# Changing a nanobody against an archaeal ATP synthase subunit alpha

The target, from archaeal ATP synthase subunit alpha: MSAEIFKVAGPVVVATGMDAQMYDVVYVGKEELMGEVIQIEGEKSYIQVYEDTTGVKPGEPVKKHRTTTIRRTRSGPTRLDL

The starting nanobody: QGQLVESGGGLVQPGGSLRLSCADAGDAFSRSSMAWYRQAPGKERELVARIFVAGVPIYADFVKGRFTISRDNAKSTLYLQMNSLKPEDTAMYYCARNLPLELGKIYWGQGTRVTVSA

Backbone model:
Amino acid sequence: MSAEIFKVAGPVVVATGMDAQMYDVVYVGKEELMGEVIQIEGEKSYIQVYEDTTGVKPGEPVKKHRTTTIRRTRSGPTRLDL
Amino acid sequence: QGQLVESGGGLVQPGGSLRLSCADAGDAFSRSSMAWYRQAPGKERELVARIFVAGVPIYADFVKGRFTISRDNAKSTLYLQMNSLKPEDTAMYYCARNLPLELGKIYWGQGTRVTVSA
């Protein structure tokens, strides 16, 4: 299930299919507007967008900011336990 | 509201620098997205920079690497380091705090004036 916009309500965008944590930074829609996860309810993530959301529509993609992704899943050479 | 207090504005020559500060007397600073906005006479207020709760900054296109937003959660203080200032940066600069779950509600400071002129 790919992450996509479920609903747009003013400055808040609701997304589904995103394995999000509170305060994750995300890119919303085709224009990749930056937002921040402010609430998670079940499979829905509520994203506060701080740019103009005019033209953002349901079904457009949502992507996590890569910093979180890089730290979480890099298997192999990164092993810095202390 | 009297909980956000900006300082550091003033008159500076083109190419100069200023550091703006915003002290937040409330107790929710570290859980809030913080931003600087500016408003020049006759224009709409516009975003300059935002720093998310996770510490990730974003900047308006016109900033072009000249400004740096930062936050100090231990002191409940937001900063804007402004370098290479241009006359076009002349404006009132406002500190803003977004509260989660307030759905777009913004708490504004009273502003600090920045004037860039020869």

The site lies on the target's strands and adjoining loops, where nonpolar Val25, Met34 and Ile38 sit alongside aromatic Tyr23 and Tyr50 and acidic Glu36 and Glu51. The binder meets it with its CDR1, CDR2 and CDR3 loops. Numbering is sequential along each chain, not by an antibody scheme.

All structures and outcomes here are computed predictions, not laboratory measurements. Each mutant is made from, and compared with, the best design so far.

## V53G

What happens when the binder's Val53, in CDR2, becomes glycine?

The modelled interface deteriorates. Val53 rests against the target's Tyr23 and Glu36 and makes a backbone hydrogen bond to Glu36, whereas the mutant cannot be placed reliably. Glycine probably gives up that packing and loosens the loop.

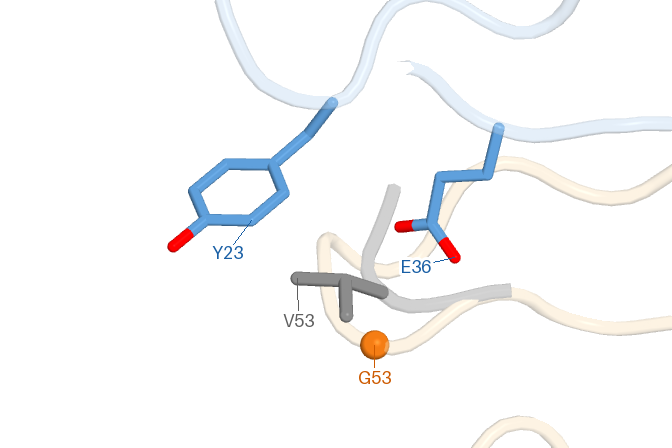
V53G, with the old side chain in gray, the new residue in orange and the target's Tyr23 and Glu36 in blue. Here and below, any dashes link polar atoms that lie close in one sampled model; the text goes by what most predictions agree on, which may be fewer bonds.

## F52L

How does leucine compare with phenylalanine at CDR2 position 52?

With leucine, the modelled interface deteriorates. Phe52 lies across the target's Val25, Met34, Glu36 and Tyr50, and the mutant has no dependable pose. Leucine is also nonpolar, so the ring's size and flatness seem to matter.

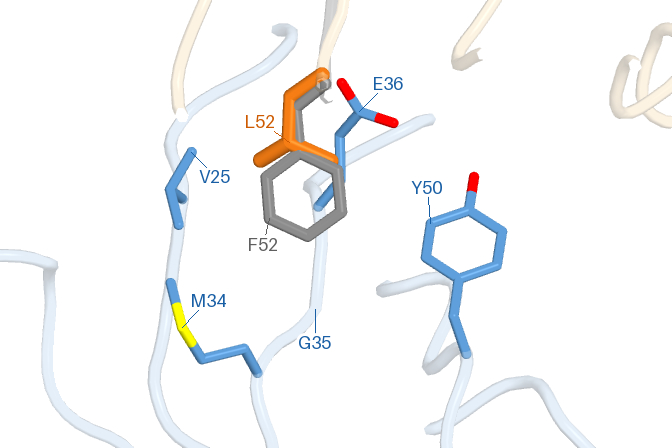
F52L on the earlier pose, with the target's Val25, Met34, Glu36 and Tyr50.

## R50Q

What follows from replacing Arg50 of CDR2 with glutamine?

The modelled interface deteriorates. Arg50 leans on the target's Tyr50, and with glutamine the binder's position becomes uncertain. A shorter, neutral side chain may be a poorer partner for that ring.

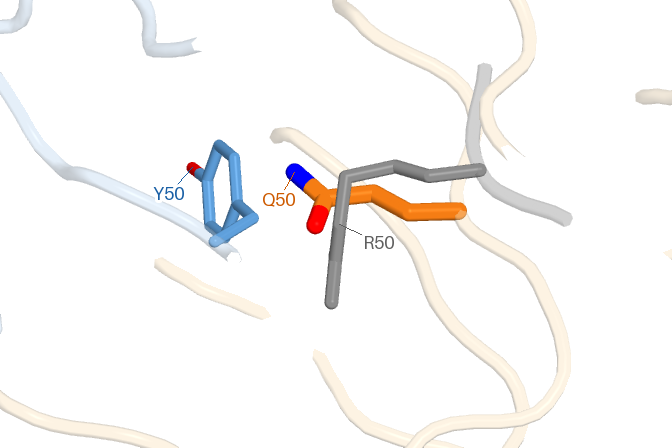
R50Q beside the target's Tyr50.

## V53R, N98R and E102Q

What do arginines at CDR2 position 53 and CDR3 position 98 do alongside glutamine at 102?

Together they make the modelled interface deteriorate. Val53 meets the target's Tyr23 and Glu36, Asn98 meets its Tyr50, and Glu102 has no lasting partner. The mutant yields no trustworthy pose, and no single change can be blamed.

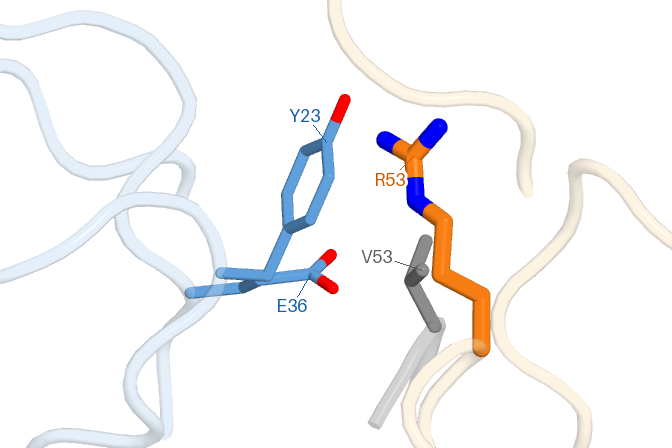
V53R beside the target's Tyr23 and Glu36.

## R31K, V53L and I58E

How does the binder fare with lysine in CDR1 and leucine and glutamate in CDR2?

The modelled interface holds about level, so the starting design stays. Lys31 loses arginine's faint touch on the target's Tyr23, while Leu53 keeps the packing there and the backbone bond to Glu36. Glu58, like isoleucine, meets the target's Met34, but sits near its like-charged Glu51. The pose shifts, adding possibly compensating contacts from Ser33 and Val56 to the target's Glu36 and His65, respectively.

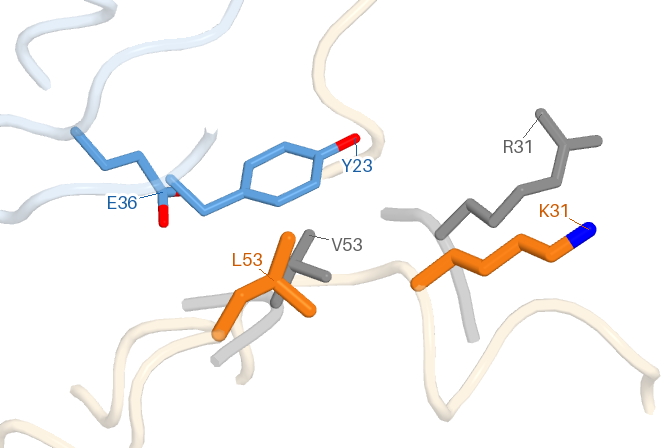
V53L and R31K with the target's Tyr23 and Glu36.

## F52V, V56Y and G104N

What if CDR2 loses a ring at 52 and gains one at 56, while CDR3's Gly104 becomes asparagine?

The modelled interface deteriorates, and no clear pose emerges. Beforehand, Phe52 and Val56 share the target's Val25, and Gly104 grazes its Pro11 and Gln48. Losing Phe52 is a plausible cause, though it is not isolated here.

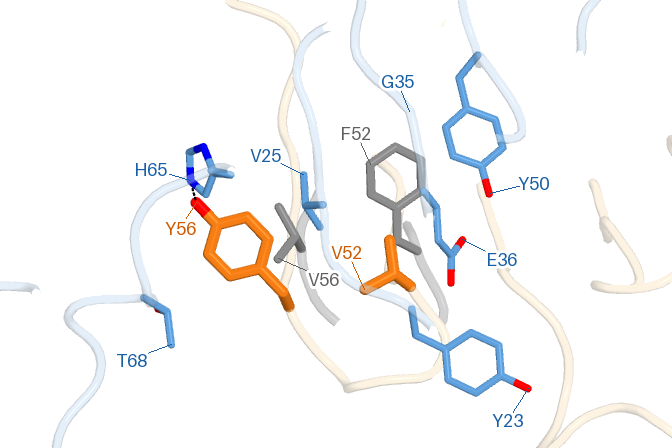
F52V and V56Y with the target's Val25, Glu36, Tyr50 and His65.

## F52A, V56P and L103I

What comes of alanine and proline at those CDR2 positions, with isoleucine in CDR3?

Again the modelled interface deteriorates. The mutant cannot be positioned with confidence, leaving Phe52's patch, the Val56 contact with target Val25 and the Leu103 contact with target Val12 in doubt. Alanine may leave a gap, and proline may distort the loop.

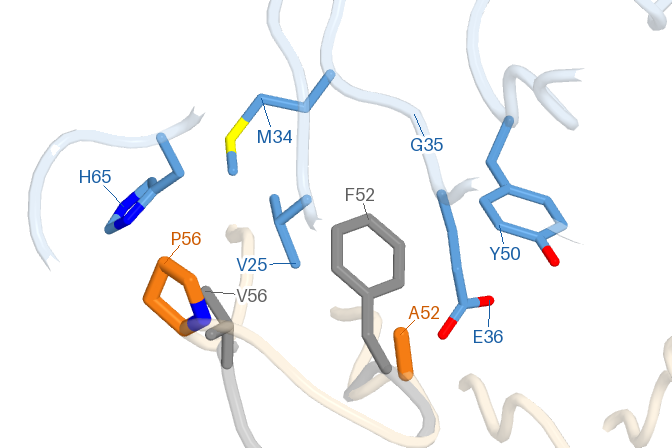
F52A and V56P on the earlier pose, with the target's Val25, Met34, Tyr50 and His65.

## S33L, V53R and N98R

How do arginines at 53 and 98 behave with leucine at CDR1 position 33?

The modelled interface improves, making this the best design so far. In a different pose, Arg53 lies against the target's Tyr23 and Glu36 as valine did, and forms a salt bridge with Glu36. Leu33 and Arg98 retain their predecessors' contact with the target's Tyr50, and Arg98 adds a hydrogen bond to its backbone. The same arginines fare worse with E102Q, so their value appears to depend on the accompanying change.

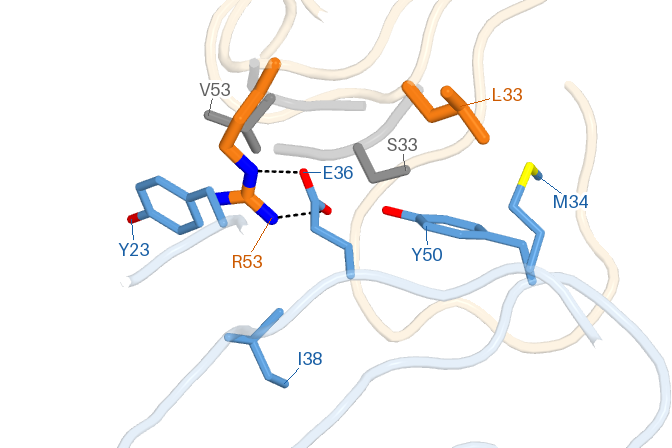
V53R and S33L with the target's Tyr23, Met34, Glu36 and Tyr50.

## F52V, Y59Q and R98L

How does this design respond to valine at 52, glutamine at 59 and leucine at 98?

Its modelled interface deteriorates sharply, with no credible pose. Valine lacks Phe52's broad ring, and a leucine side chain cannot hydrogen-bond to the target's Tyr50 backbone. Either loss could contribute, while Tyr59 of CDR2 has no stable contact to lose.

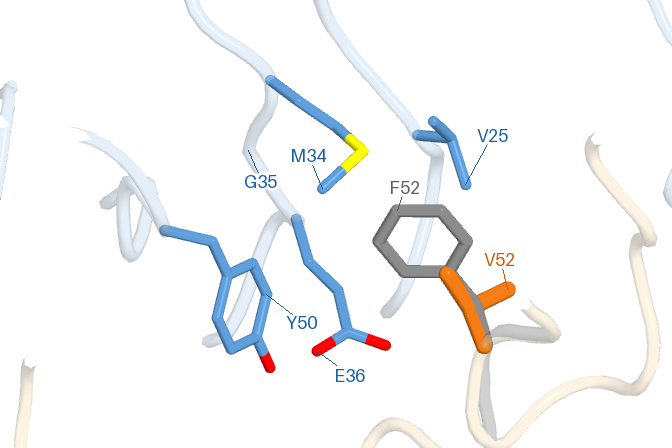
F52V on the earlier pose, with the target's Val25, Met34, Glu36 and Tyr50.

## I58E

What does glutamate at CDR2 position 58 do by itself?

The modelled interface deteriorates. Ile58 touches the target's His65, whereas Glu58 touches its Met34 in a shifted pose. The binder's Arg50 gains a salt bridge to target Glu51, and Val56 picks up target His65. These contacts look favorable and do not explain the result.

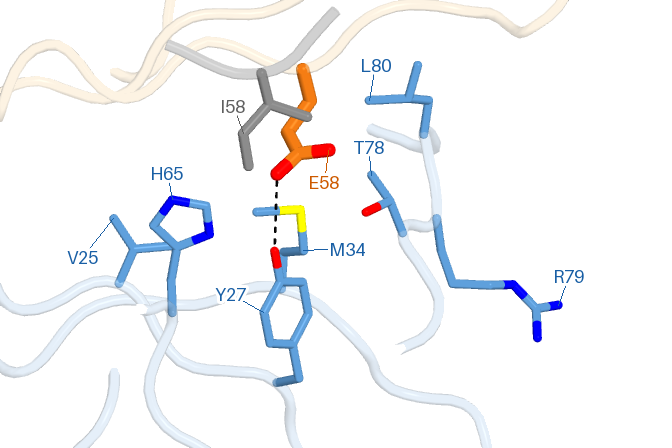
I58E with the target's Val25, Tyr27, Met34 and His65.

## R50F

What happens with phenylalanine in place of the binder's Arg50?

The change makes the modelled interface deteriorate. Arg50 rests on the target's Met34 in this design, and the mutant has no reliable placement. A rigid ring may fit poorly where a flexible, charged chain sits.

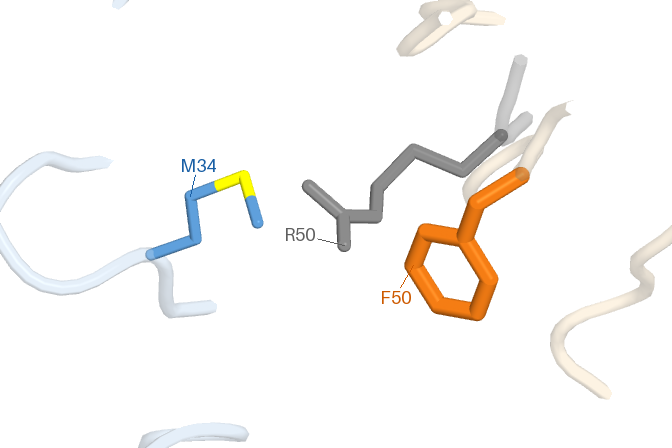
R50F beside the target's Met34.

## R53V

What if position 53 returns to valine?

The modelled interface deteriorates greatly, and the pose becomes uncertain. Valine cannot replace Arg53's salt bridge to the target's Glu36. Since the starting design accommodates valine, the version with Leu33 and Arg98 seems especially dependent on arginine here.

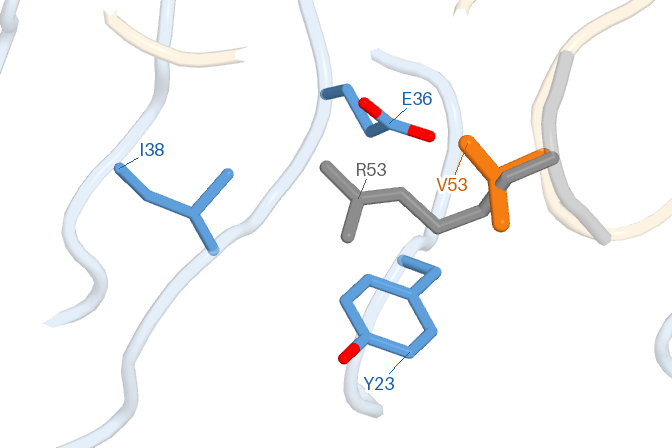
R53V on the earlier pose, with the target's Tyr23, Glu36 and Ile38.

## I58D

How does aspartate fare at position 58?

The modelled interface improves, and the change is carried forward. The pose shifts, moving residue 58 from the target's His65 to its Met34. Arg50 trades target Met34 for a salt bridge to Glu51, Phe52 gains target Gly35, and Val56 gains target His65, while Leu101 leaves target Gln48.

Glutamate produces several of the same contacts with the opposite outcome, so the bridge alone is no explanation. The shorter aspartate may hold its charge in a more suitable place.

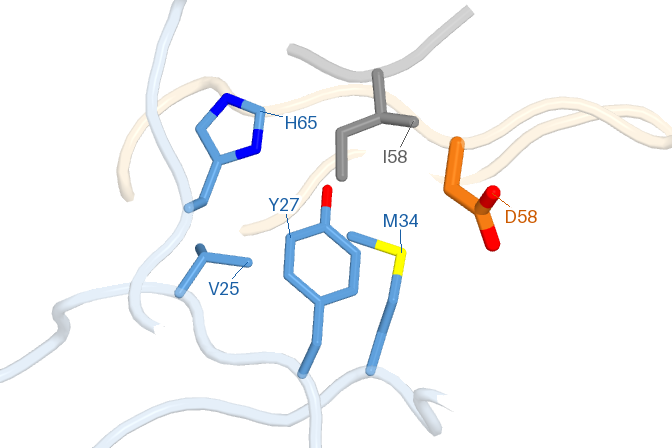
I58D with the target's Val25, Tyr27, Met34 and His65.

## R53Y

What is the effect of tyrosine at position 53?

The modelled interface deteriorates severely. Arg53 combines packing against the target's Tyr23 with a salt bridge to its Glu36, and the mutant finds no convincing pose. Tyrosine offers bulk without charge, which suggests that the charge matters.

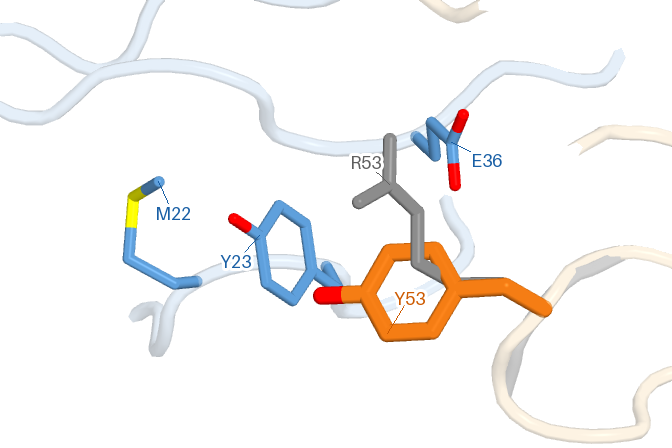
R53Y on the earlier pose, with the target's Met22, Tyr23 and Glu36.

## L33Y, L103A and G104D

What results from tyrosine in CDR1 with alanine and aspartate in CDR3?

The modelled interface deteriorates markedly. Tyr33 keeps leucine's contact with the target's Tyr50. Leu103 sits against target Pro11, but Ala103 merely brushes it and Gln48, and position 104 has no steady partner before or after. Arg53 even gains a hydrogen bond to target Tyr23, so the contacts hardly account for so large a decline.

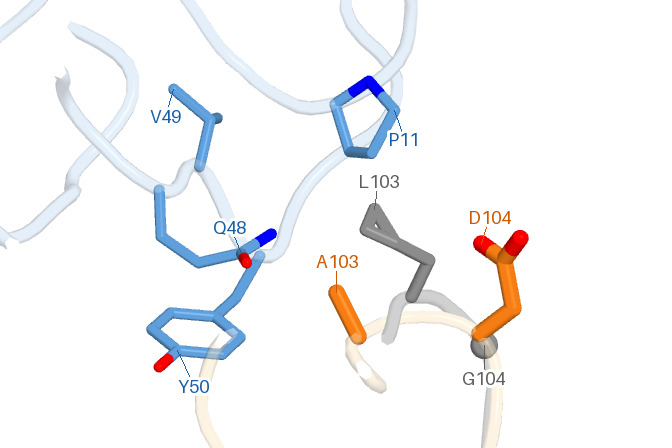
L103A and G104D with the target's Pro11, Gln48 and Tyr50, the old binder laid onto the new pose.

## F52H

How does histidine's ring compare with that of Phe52?

With histidine, the modelled interface deteriorates steeply, and no firm pose remains. Phe52 covers the target's Val25, Met34, Gly35, Glu36 and Tyr50. A smaller, more polar ring probably suits this largely nonpolar patch less well.

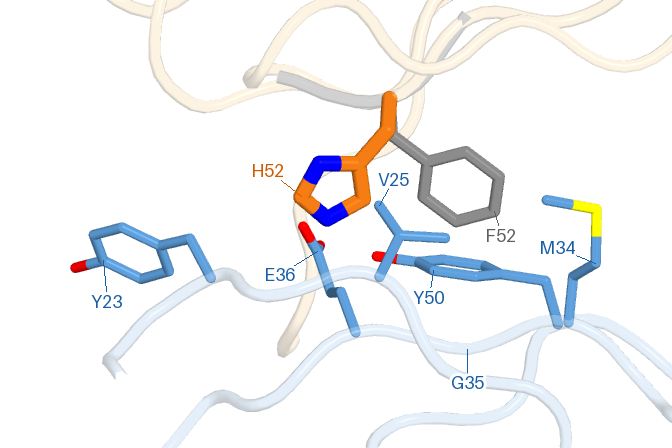
F52H on the earlier pose, with the target's Val25, Met34, Glu36 and Tyr50.

## L99T

What happens when Leu99 of CDR3 becomes threonine?

The modelled interface improves, and this mutant becomes the best design so far. Leu99 only skims the target's Tyr50, and Thr99 makes no persistent contact. Nearby, Pro100 gains target Gln48 while Leu103 leaves target Pro11. The benefit may be indirect, through a small rearrangement of CDR3.

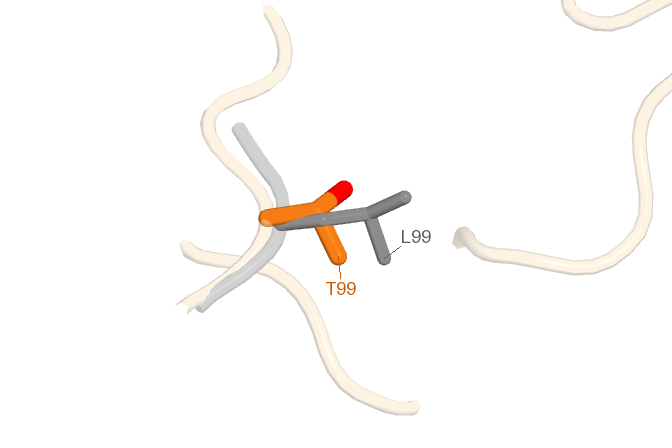
L99T, with no target residue close enough to be drawn.

## L33D

What does aspartate do at CDR1 position 33?

It makes the modelled interface deteriorate sharply. Leu33 lies against the target's Tyr50, and the mutant cannot be placed with assurance. Aspartate offers less nonpolar surface and may be repelled by the target's nearby Glu36.

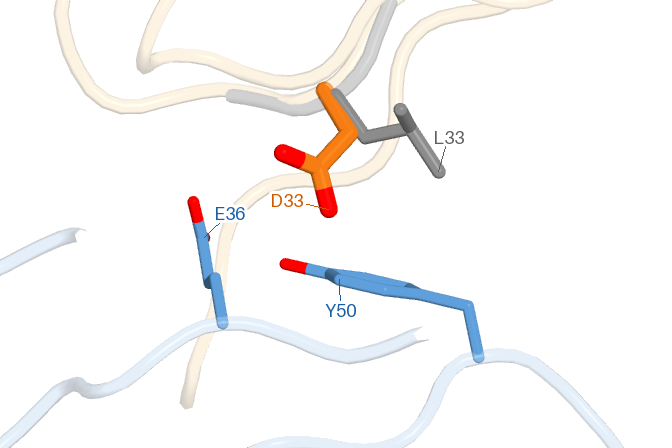
L33D on the earlier pose, with the target's Glu36 and Tyr50.

## R50F, R53D and P100K

How do phenylalanine and aspartate in CDR2 combine with lysine in CDR3?

The modelled interface deteriorates greatly, leaving no dependable pose. The changes remove the arginines that pair with the target's Glu51 and Glu36, and the proline that meets its Ile38 and Gln48. Asp53 may also repel target Glu36, but the effects cannot be separated.

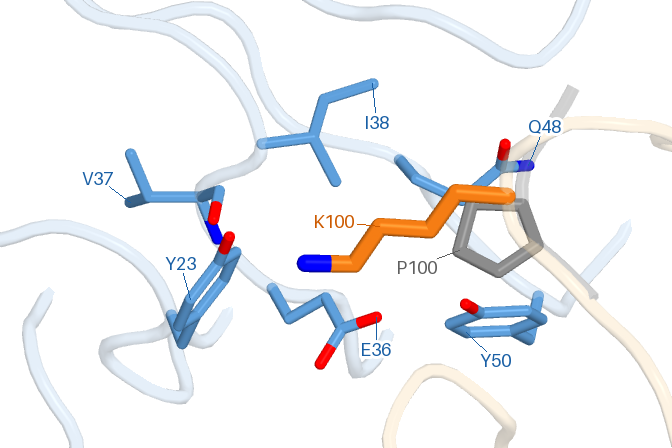
P100K on the earlier pose, with the target's Glu36, Ile38, Gln48 and Tyr50.

## The design with S33L, V53R, I58D, N98R and L99T

The best design overall carries these five changes: QGQLVESGGGLVQPGGSLRLSCADAGDAFSRSLMAWYRQAPGKERELVARIFRAGVPDYADFVKGRFTISRDNAKSTLYLQMNSLKPEDTAMYYCARRTPLELGKIYWGQGTRVTVSA

Its modelled interface improves greatly on the starting one, although the prediction is only moderately confident.

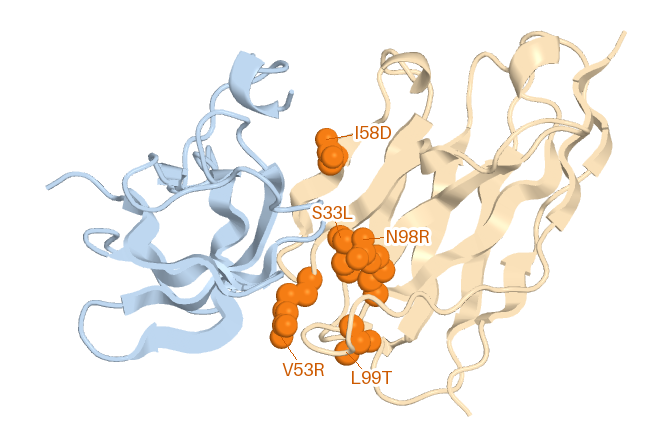
The final complex, with the target pale blue, the binder pale orange and side chains that differ from the start as orange spheres.

## What this target wants from a binder

The predictions favor phenylalanine at binder position 52, spread over the target's Val25, Met34 and Tyr50, flanked by arginines at 50 and 53 that pair with the target's Glu51 and Glu36. They also favor Leu33 and Arg98 around the target's Tyr50, though these arrive together with Arg53 and their separate gains are unknown.

Further out, the binder's Val56 covers the target's Val25 and His65, while Pro100 and Leu101 meet its Ile38 and Gln48. Aspartate is preferred to isoleucine or glutamate at 58, and threonine to leucine at 99.

The predictions argue against smaller or more polar residues at 52, glutamine or phenylalanine at 50, aspartate at 33, and giving up Arg53 once its salt bridge is in place.